The binder covered a mostly apolar patch on RidA, an enamine deaminase from Actinomycetes. On one side lay a short helical stretch of leucines and alanine; on the other, a helix whose small and hydrophobic residues were flanked by acidic ones.

Our target had this sequence: MPTTETSGTTRINPSSWNLALGFDQAQLRPAPTRLLTCAGQGSVDRDGRLVHEGDVTAQIALAVENVEDLLHRAGMDLGDVLQLTVHATDVDAVLAGYGLIAERFAPATPPATLVGVARLAVPGMLVEITATAGR

The starting design was a 92-residue minibinder: HLRELFAEIMERLEEAAEKFRRGEMDAKTLLDIMAEDLLELREYADKDRRSRRIFLEMQRAFYIMMAAELSGNDEQVYRSAKDFIDEYRRNN

Here is the predicted structure of the unmutated complex.
């Protein structure tokens, strides 16, 4: 991954089990001059209404699009993401669909956590993605 | 050249999936074999659009299989591997 493996980023993986999953266990990057912190993004339209109720795959896709929109408005892109946290009400369902996330963040493959929660604040929301980014 | 590599990967994966279906291999071993194949394909994914598409499709199947293995759903583990191989052969 030439752009994400430049002299500026060191990927730290004490073992190889995670590499097929499309994330690094740690990344050491130069300190960014600008740091972006995002609120959790889920499957909401521009009016903040839940869309794709009951559809984990579609909710994952829109959550990532909403993260990307925040990055673009800040002059950044998905390659600038430093860390992801993915919150799921059904961990197994989101894990089965996680390839959609891994695909969108490749080749940068930032450190990531998938964690289960009892519920998300928006009724019907199945997944919520929190990102930090820096350039 | 890459077509031959992909054919070899699919053949190895199919053999492993059939051993798993017959009870001759556990799900974790099948997933380990698939993970090694993913790592091999990753070397080409930045260099070739077809390789990138195949890598991403395989990774998606791998995630479905991982979730199925964690929930004890052996039928889904097998079916997802088989469906990926069949789809690859249908399209390539």
């Amino acid at each position: 991954m030439p752009t994400t493996e430049t002299s500026g980023t060191t990927r730290i993986n004490p073992s190889s089990w995670n590499l097929a999953l499309g994330f690094d266990q740690a990344q050491l990057r130069p300190a960014p001059t600008r740091l972006l912190t995002c609120a959790g993004q889920g499957s909401v339209d521009r009016d903040g209404r839940l869309v794709h109720e009951g559809d984990v795959t579609a909710q994952i896709a829109l959550a990532v699009e909403n993260v990307e929109d925040l990055l673009h408005r800040a002059g950044m892109d998905l390659g600038d993401v430093l860390q992801l946290t993915v919150h799921a009400t059904d961990v197994d369902a989101v894990l089965a669909g996680y390839g959609l996330i891994a695909e969108r963040f490749a080749p940068a493959t930032p450190p990531a956590t998938l964690v289960g929660v009892a519920r998300l604040a928006v009724p019907g929301m199945l997944v919520e993605i929190t990102a930090t980014a820096g350039r | 050249h890459l077509r031959e590599l992909f054919a070899e990967i699919m053949e190895r994966l199919e053999e492993a999936a059939e051993k798993f279906r017959r009870g001759e291999m556990d799900a974790k071993t099948l997933l380990d074999i698939m993970a090694e194949d993913l790592l091999e394909l990753r070397e080409y994914a930045d260099k070739d659009r077809r390789s990138r598409r195949i890598f991403l499709e395989m990774q998606r199947a791998f995630y479905i299989m991982m979730a199925a293995e964690l929930s004890g759903n052996d039928e889904q583990v097998y079916r997802s591997a088989k469906d990926f191989i069949d789809e690859y052969r249908r399209n390539n």

All the structures and binding effects here were computed rather than measured, and they may be mistaken.

At the outset, the binder's second helix rested on target Leu19 and Ala20. Its third helix supplied most of the interface, with Tyr63 lying among target Leu21, Leu95, Tyr98 and Gly99. Each trial was compared with the best design so far, the baseline, and mutations always refer to the binder.

The first trial, D46N with Y63F, was predicted to bind more weakly. Asp46 had only grazed the target, whereas Tyr63 had hydrogen-bonded to the backbone of target Leu21, a bond that a phenylalanine ring cannot make. The mutant could not be placed reliably, however, so the cause stayed uncertain.

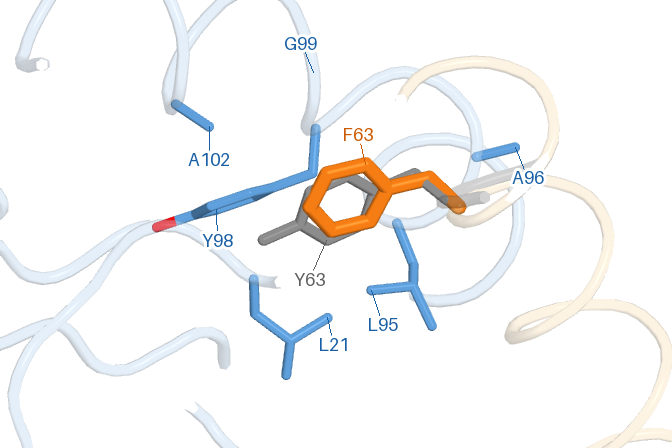
Y63F beside target Leu21, Leu95, Tyr98 and Gly99, with the old side chain gray, the new one orange and target residues blue. Throughout, dashed lines are the polar contacts of just the one model drawn; a bond that most other predictions lack is treated as absent in the text.

With A67S and S71G in trial two, predicted affinity fell sharply. Ala67 had sat against target Leu95 and Ala96, and Ser71 had brushed Asp92. Again no dependable pose emerged. A hydroxyl may have suited that apolar spot poorly, or glycine may have loosened the helix.

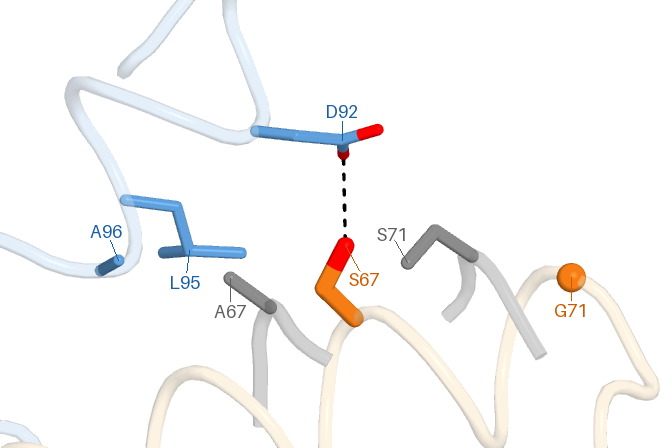
A67S and S71G near target Asp92, Leu95 and Ala96.

Trial three combined R42Y and Q59M, and it underperformed in silico. Arg42 had hardly reached target Leu19, while Gln59 had hydrogen-bonded to the backbone of target Ala20. Methionine lacks that amide, a plausible cost, though the new arrangement was too uncertain to inspect.

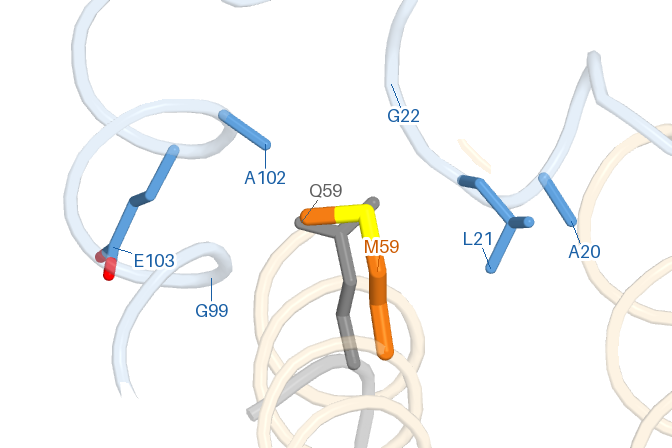
Q59M near target Ala20, Leu21 and Gly22.

In trial four, A35F and R42Y gave a design predicted to bind more tightly. Two marginal positions on the second helix now made real contact: Phe35 with target Trp17 and Leu21, and Tyr42 with Leu19 and Ala20. Binder Phe55 also settled onto Ala20, although Leu39 and Met66 each gave up a contact. The rings probably buried more apolar surface, and both entered the baseline. That also pointed to Q59M as the likelier liability in trial three.

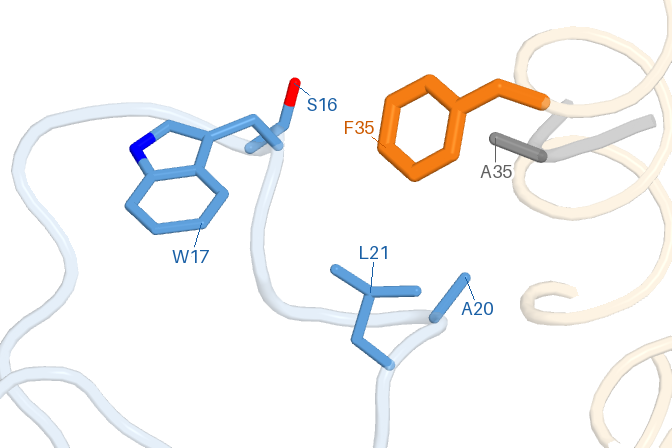
A35F near target Ser16, Trp17, Ala20 and Leu21.

Trial five, F62W with M66Y, left predicted affinity essentially unchanged. Position 62 still lay on target Leu21 and position 66 on Leu95, while binder Tyr42 slipped off Ala20. The larger side chains found no new partners, and the baseline stood.

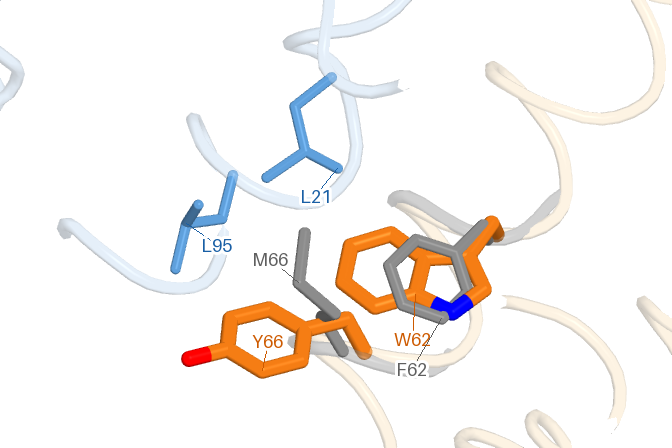
F62W and M66Y beside target Leu21 and Leu95.

The sixth trial, L38I with F55Q, was predicted to bind worse. Ile38 kept leucine's contact with target Ala20, but Gln55 lost the one phenylalanine had made. Several neighboring contacts shifted too. Removing an apolar ring from beside Ala20 seemed the simplest explanation.

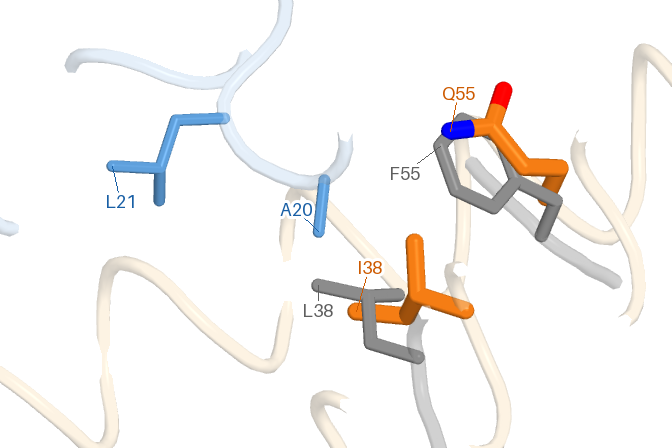
L38I and F55Q near target Ala20 and Leu21.

For trial seven, the mutations were L56F and L70Y, and predicted affinity rose substantially. Leu56 had met only target Glu103; phenylalanine reached Met1 and Ala106 as well. Leu70 had skimmed Asp92 and Leu95, whereas tyrosine rested firmly on Leu95. The rings apparently extended coverage at both ends of the third helix's contact face. Both joined the baseline, in which binder Tyr42 now also touched target Met1 and Pro2.

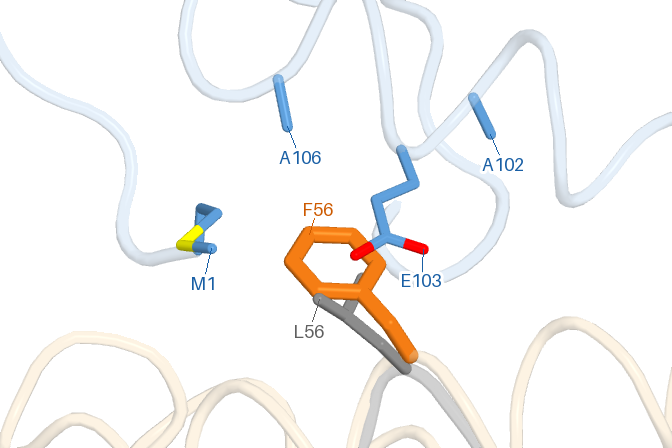
L56F among target Met1, Ala102, Glu103 and Ala106.

Trial eight brought Y42F and F56K, which underperformed the baseline in silico. Phe42 kept only target Ala20, letting go of Met1, Pro2 and Leu19. Lys56 touched Glu103 without forming a salt bridge, and lost Met1 and Ala106. Either loss of coverage could have mattered.

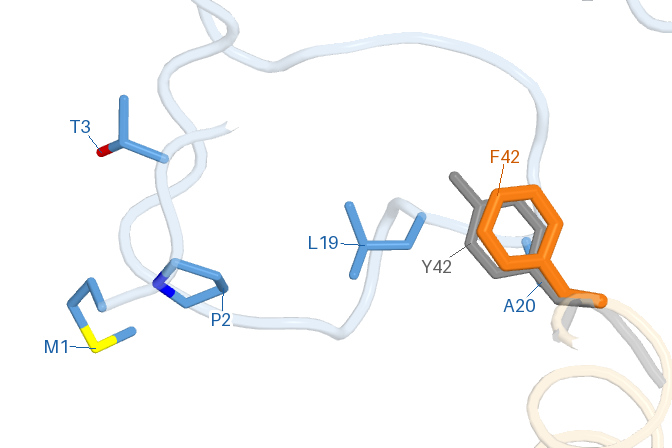
Y42F near target Met1, Pro2, Leu19 and Ala20.

F55Y and A67I, in trial nine, were predicted to bind far more weakly. Tyr55 scarcely met target Ala20, while Ile67 touched the same Asp92, Leu95 and Ala96 as alanine had. Binder Phe35, Tyr42 and Phe56 each lost a partner, though new contacts appeared elsewhere. A branched side chain where two helices approached closely may have nudged the binder out of place, but the added hydroxyl at 55 could also have contributed.

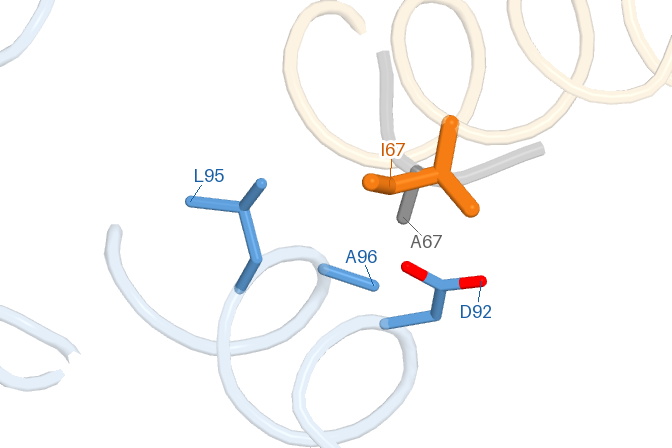
A67I against target Asp92, Leu95 and Ala96.

Trial ten paired Y42V with F56K, and predicted affinity dropped steeply. Valine was barely within reach of target Leu19 and Ala20, Lys56 again met only Glu103, and binder Leu38 and Phe55 came off Ala20. Since this design differed from trial eight only at position 42, valine appeared to serve worse there than phenylalanine, presumably because it was shorter.

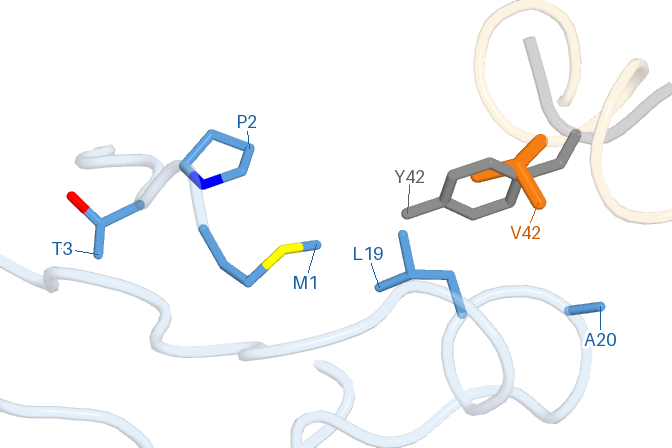
Y42V near target Met1, Pro2, Leu19 and Ala20.

The eleventh trial, D46M with Y63L, was predicted to bind much worse. Asp46 had been peripheral, just brushing target Met1 and Pro2, while Tyr63 had bridged both sides of the patch. Leucine may have been unable to fill the ring's place, although no trustworthy pose was available to show it.

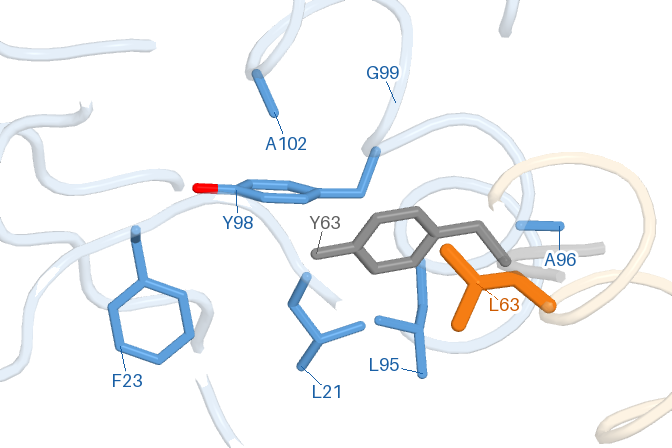
Y63L among target Leu21, Phe23, Leu95, Tyr98 and Gly99.

Y42L and I64W, in trial twelve, performed about as well as the baseline in silico. Leu42 gave up most of tyrosine's contacts. Trp64 stayed on target Ala96, as isoleucine had, and added a hydrogen bond to its backbone. A gain may have offset a loss, and neither mutation was kept.

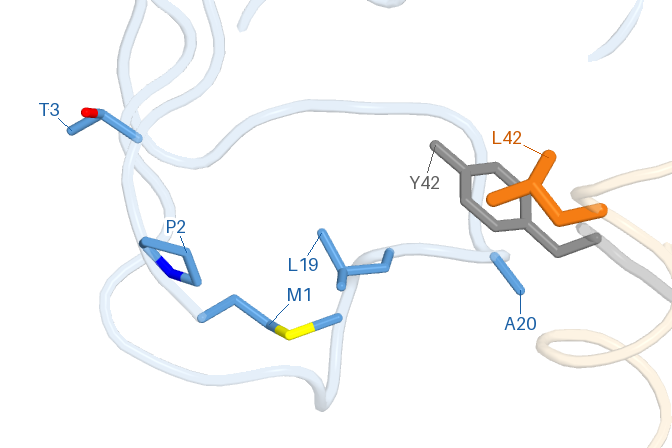
Y42L near target Met1, Pro2, Leu19 and Ala20.

Trial thirteen introduced I64E and A67G, and the design was predicted to bind better. Glu64 traded isoleucine's packing on target Ala96 for a hydrogen bond between the two backbones. Gly67 only grazed the Asp92, Leu95 and Ala96 that alanine had pressed against. Binder Ser71 gained contact with Asp92, and Arg60 left Gly99. Less bulk may have let the helices sit closer, and the pair became part of the baseline.

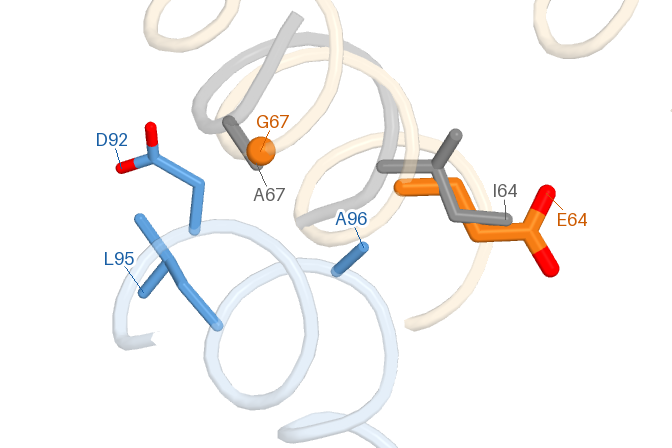
I64E and A67G near target Asp92, Leu95 and Ala96.

In trial fourteen, R60A with Y63F made no appreciable difference to predicted affinity. Ala60 lost the salt bridge to target Glu103. Phe63 lost the hydrogen bond to Leu21 but kept all of tyrosine's packing. Neither polar interaction looked essential in this design, and the baseline remained.

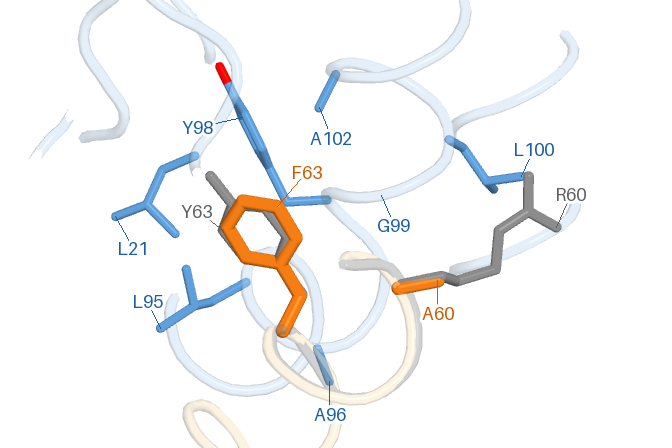
R60A and Y63F near target Leu21, Leu95, Ala96, Tyr98 and Gly99.

Trial fifteen, R60K with E64G, was predicted to bind about as tightly as the baseline. Lysine preserved the salt bridge to target Glu103 and added packing there and on Gly99. Gly64 retained the backbone hydrogen bond with Ala96, suggesting that glutamate's side chain had contributed little. Neither mutation was carried forward.

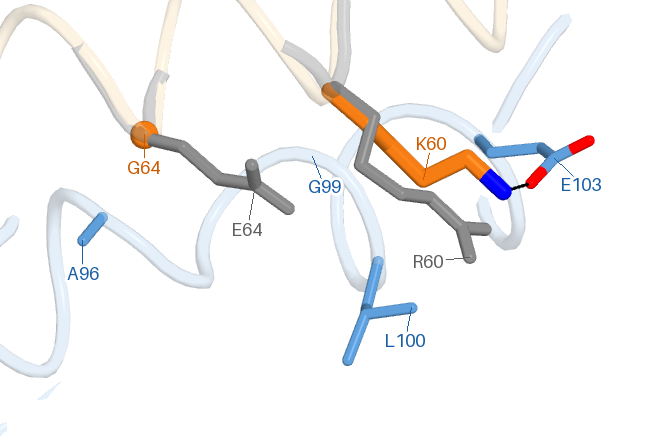
R60K and E64G near target Ala96, Gly99, Leu100 and Glu103.

With D26P and Y63F in trial sixteen, predicted affinity held level. Position 26, in a binder loop, made no lasting target contact before or after. Phe63 again kept the packing without the hydrogen bond, so the ring seemed to matter more than its hydroxyl. The contacts did not explain why the first trial had fared differently.

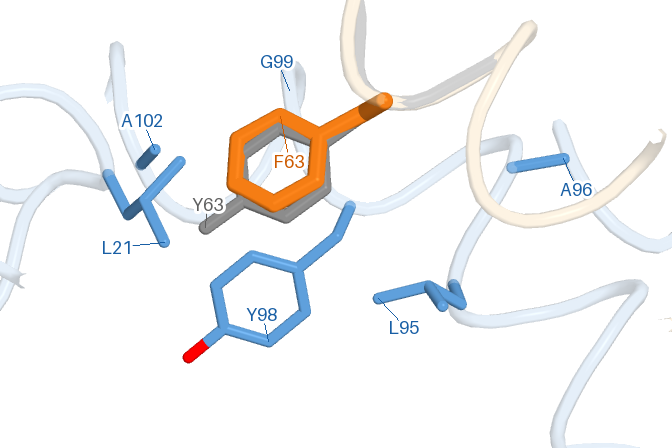
Y63F among target Leu21, Leu95, Tyr98 and Gly99.

The best design was therefore that of trial thirteen, carrying A35F, R42Y, L56F, I64E, A67G and L70Y. It had a confidently modelled interface and was predicted to bind far more tightly than the starting design.

Its sequence was: HLRELFAEIMERLEEAAEKFRRGEMDAKTLLDIMFEDLLELYEYADKDRRSRRIFFEMQRAFYEMMGAEYSGNDEQVYRSAKDFIDEYRRNN

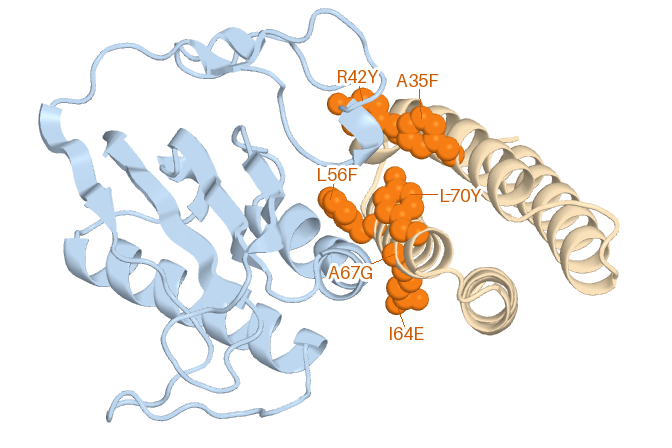
The whole final complex, with the target pale blue, the binder pale orange and side chains that differ from the start as orange spheres.

So what did this target want? The predictions favored an aromatic ring at binder position 63, between target Leu21 and Leu95, with further rings around it: Phe35 on Trp17 and Leu21, Tyr42 on Leu19 and Ala20, Phe56 on Glu103 and Ala106, and Tyr70 on Leu95. Around target Ala20, they favored keeping binder Leu38, Phe55 and the hydrogen-bonding Gln59. Facing target Ala96, they favored glycine or alanine at 67 and a backbone hydrogen bond from 64, where very different side chains were tolerated. The salt bridge from 60 appeared optional, and extra bulk at 62 and 66 brought no predicted gain.

Mutations came in pairs, so individual blame remained an inference. Still, the predictions argued against valine at 42, polar groups at 55, lysine at 56, methionine at 59, leucine at 63, and serine or isoleucine at 67.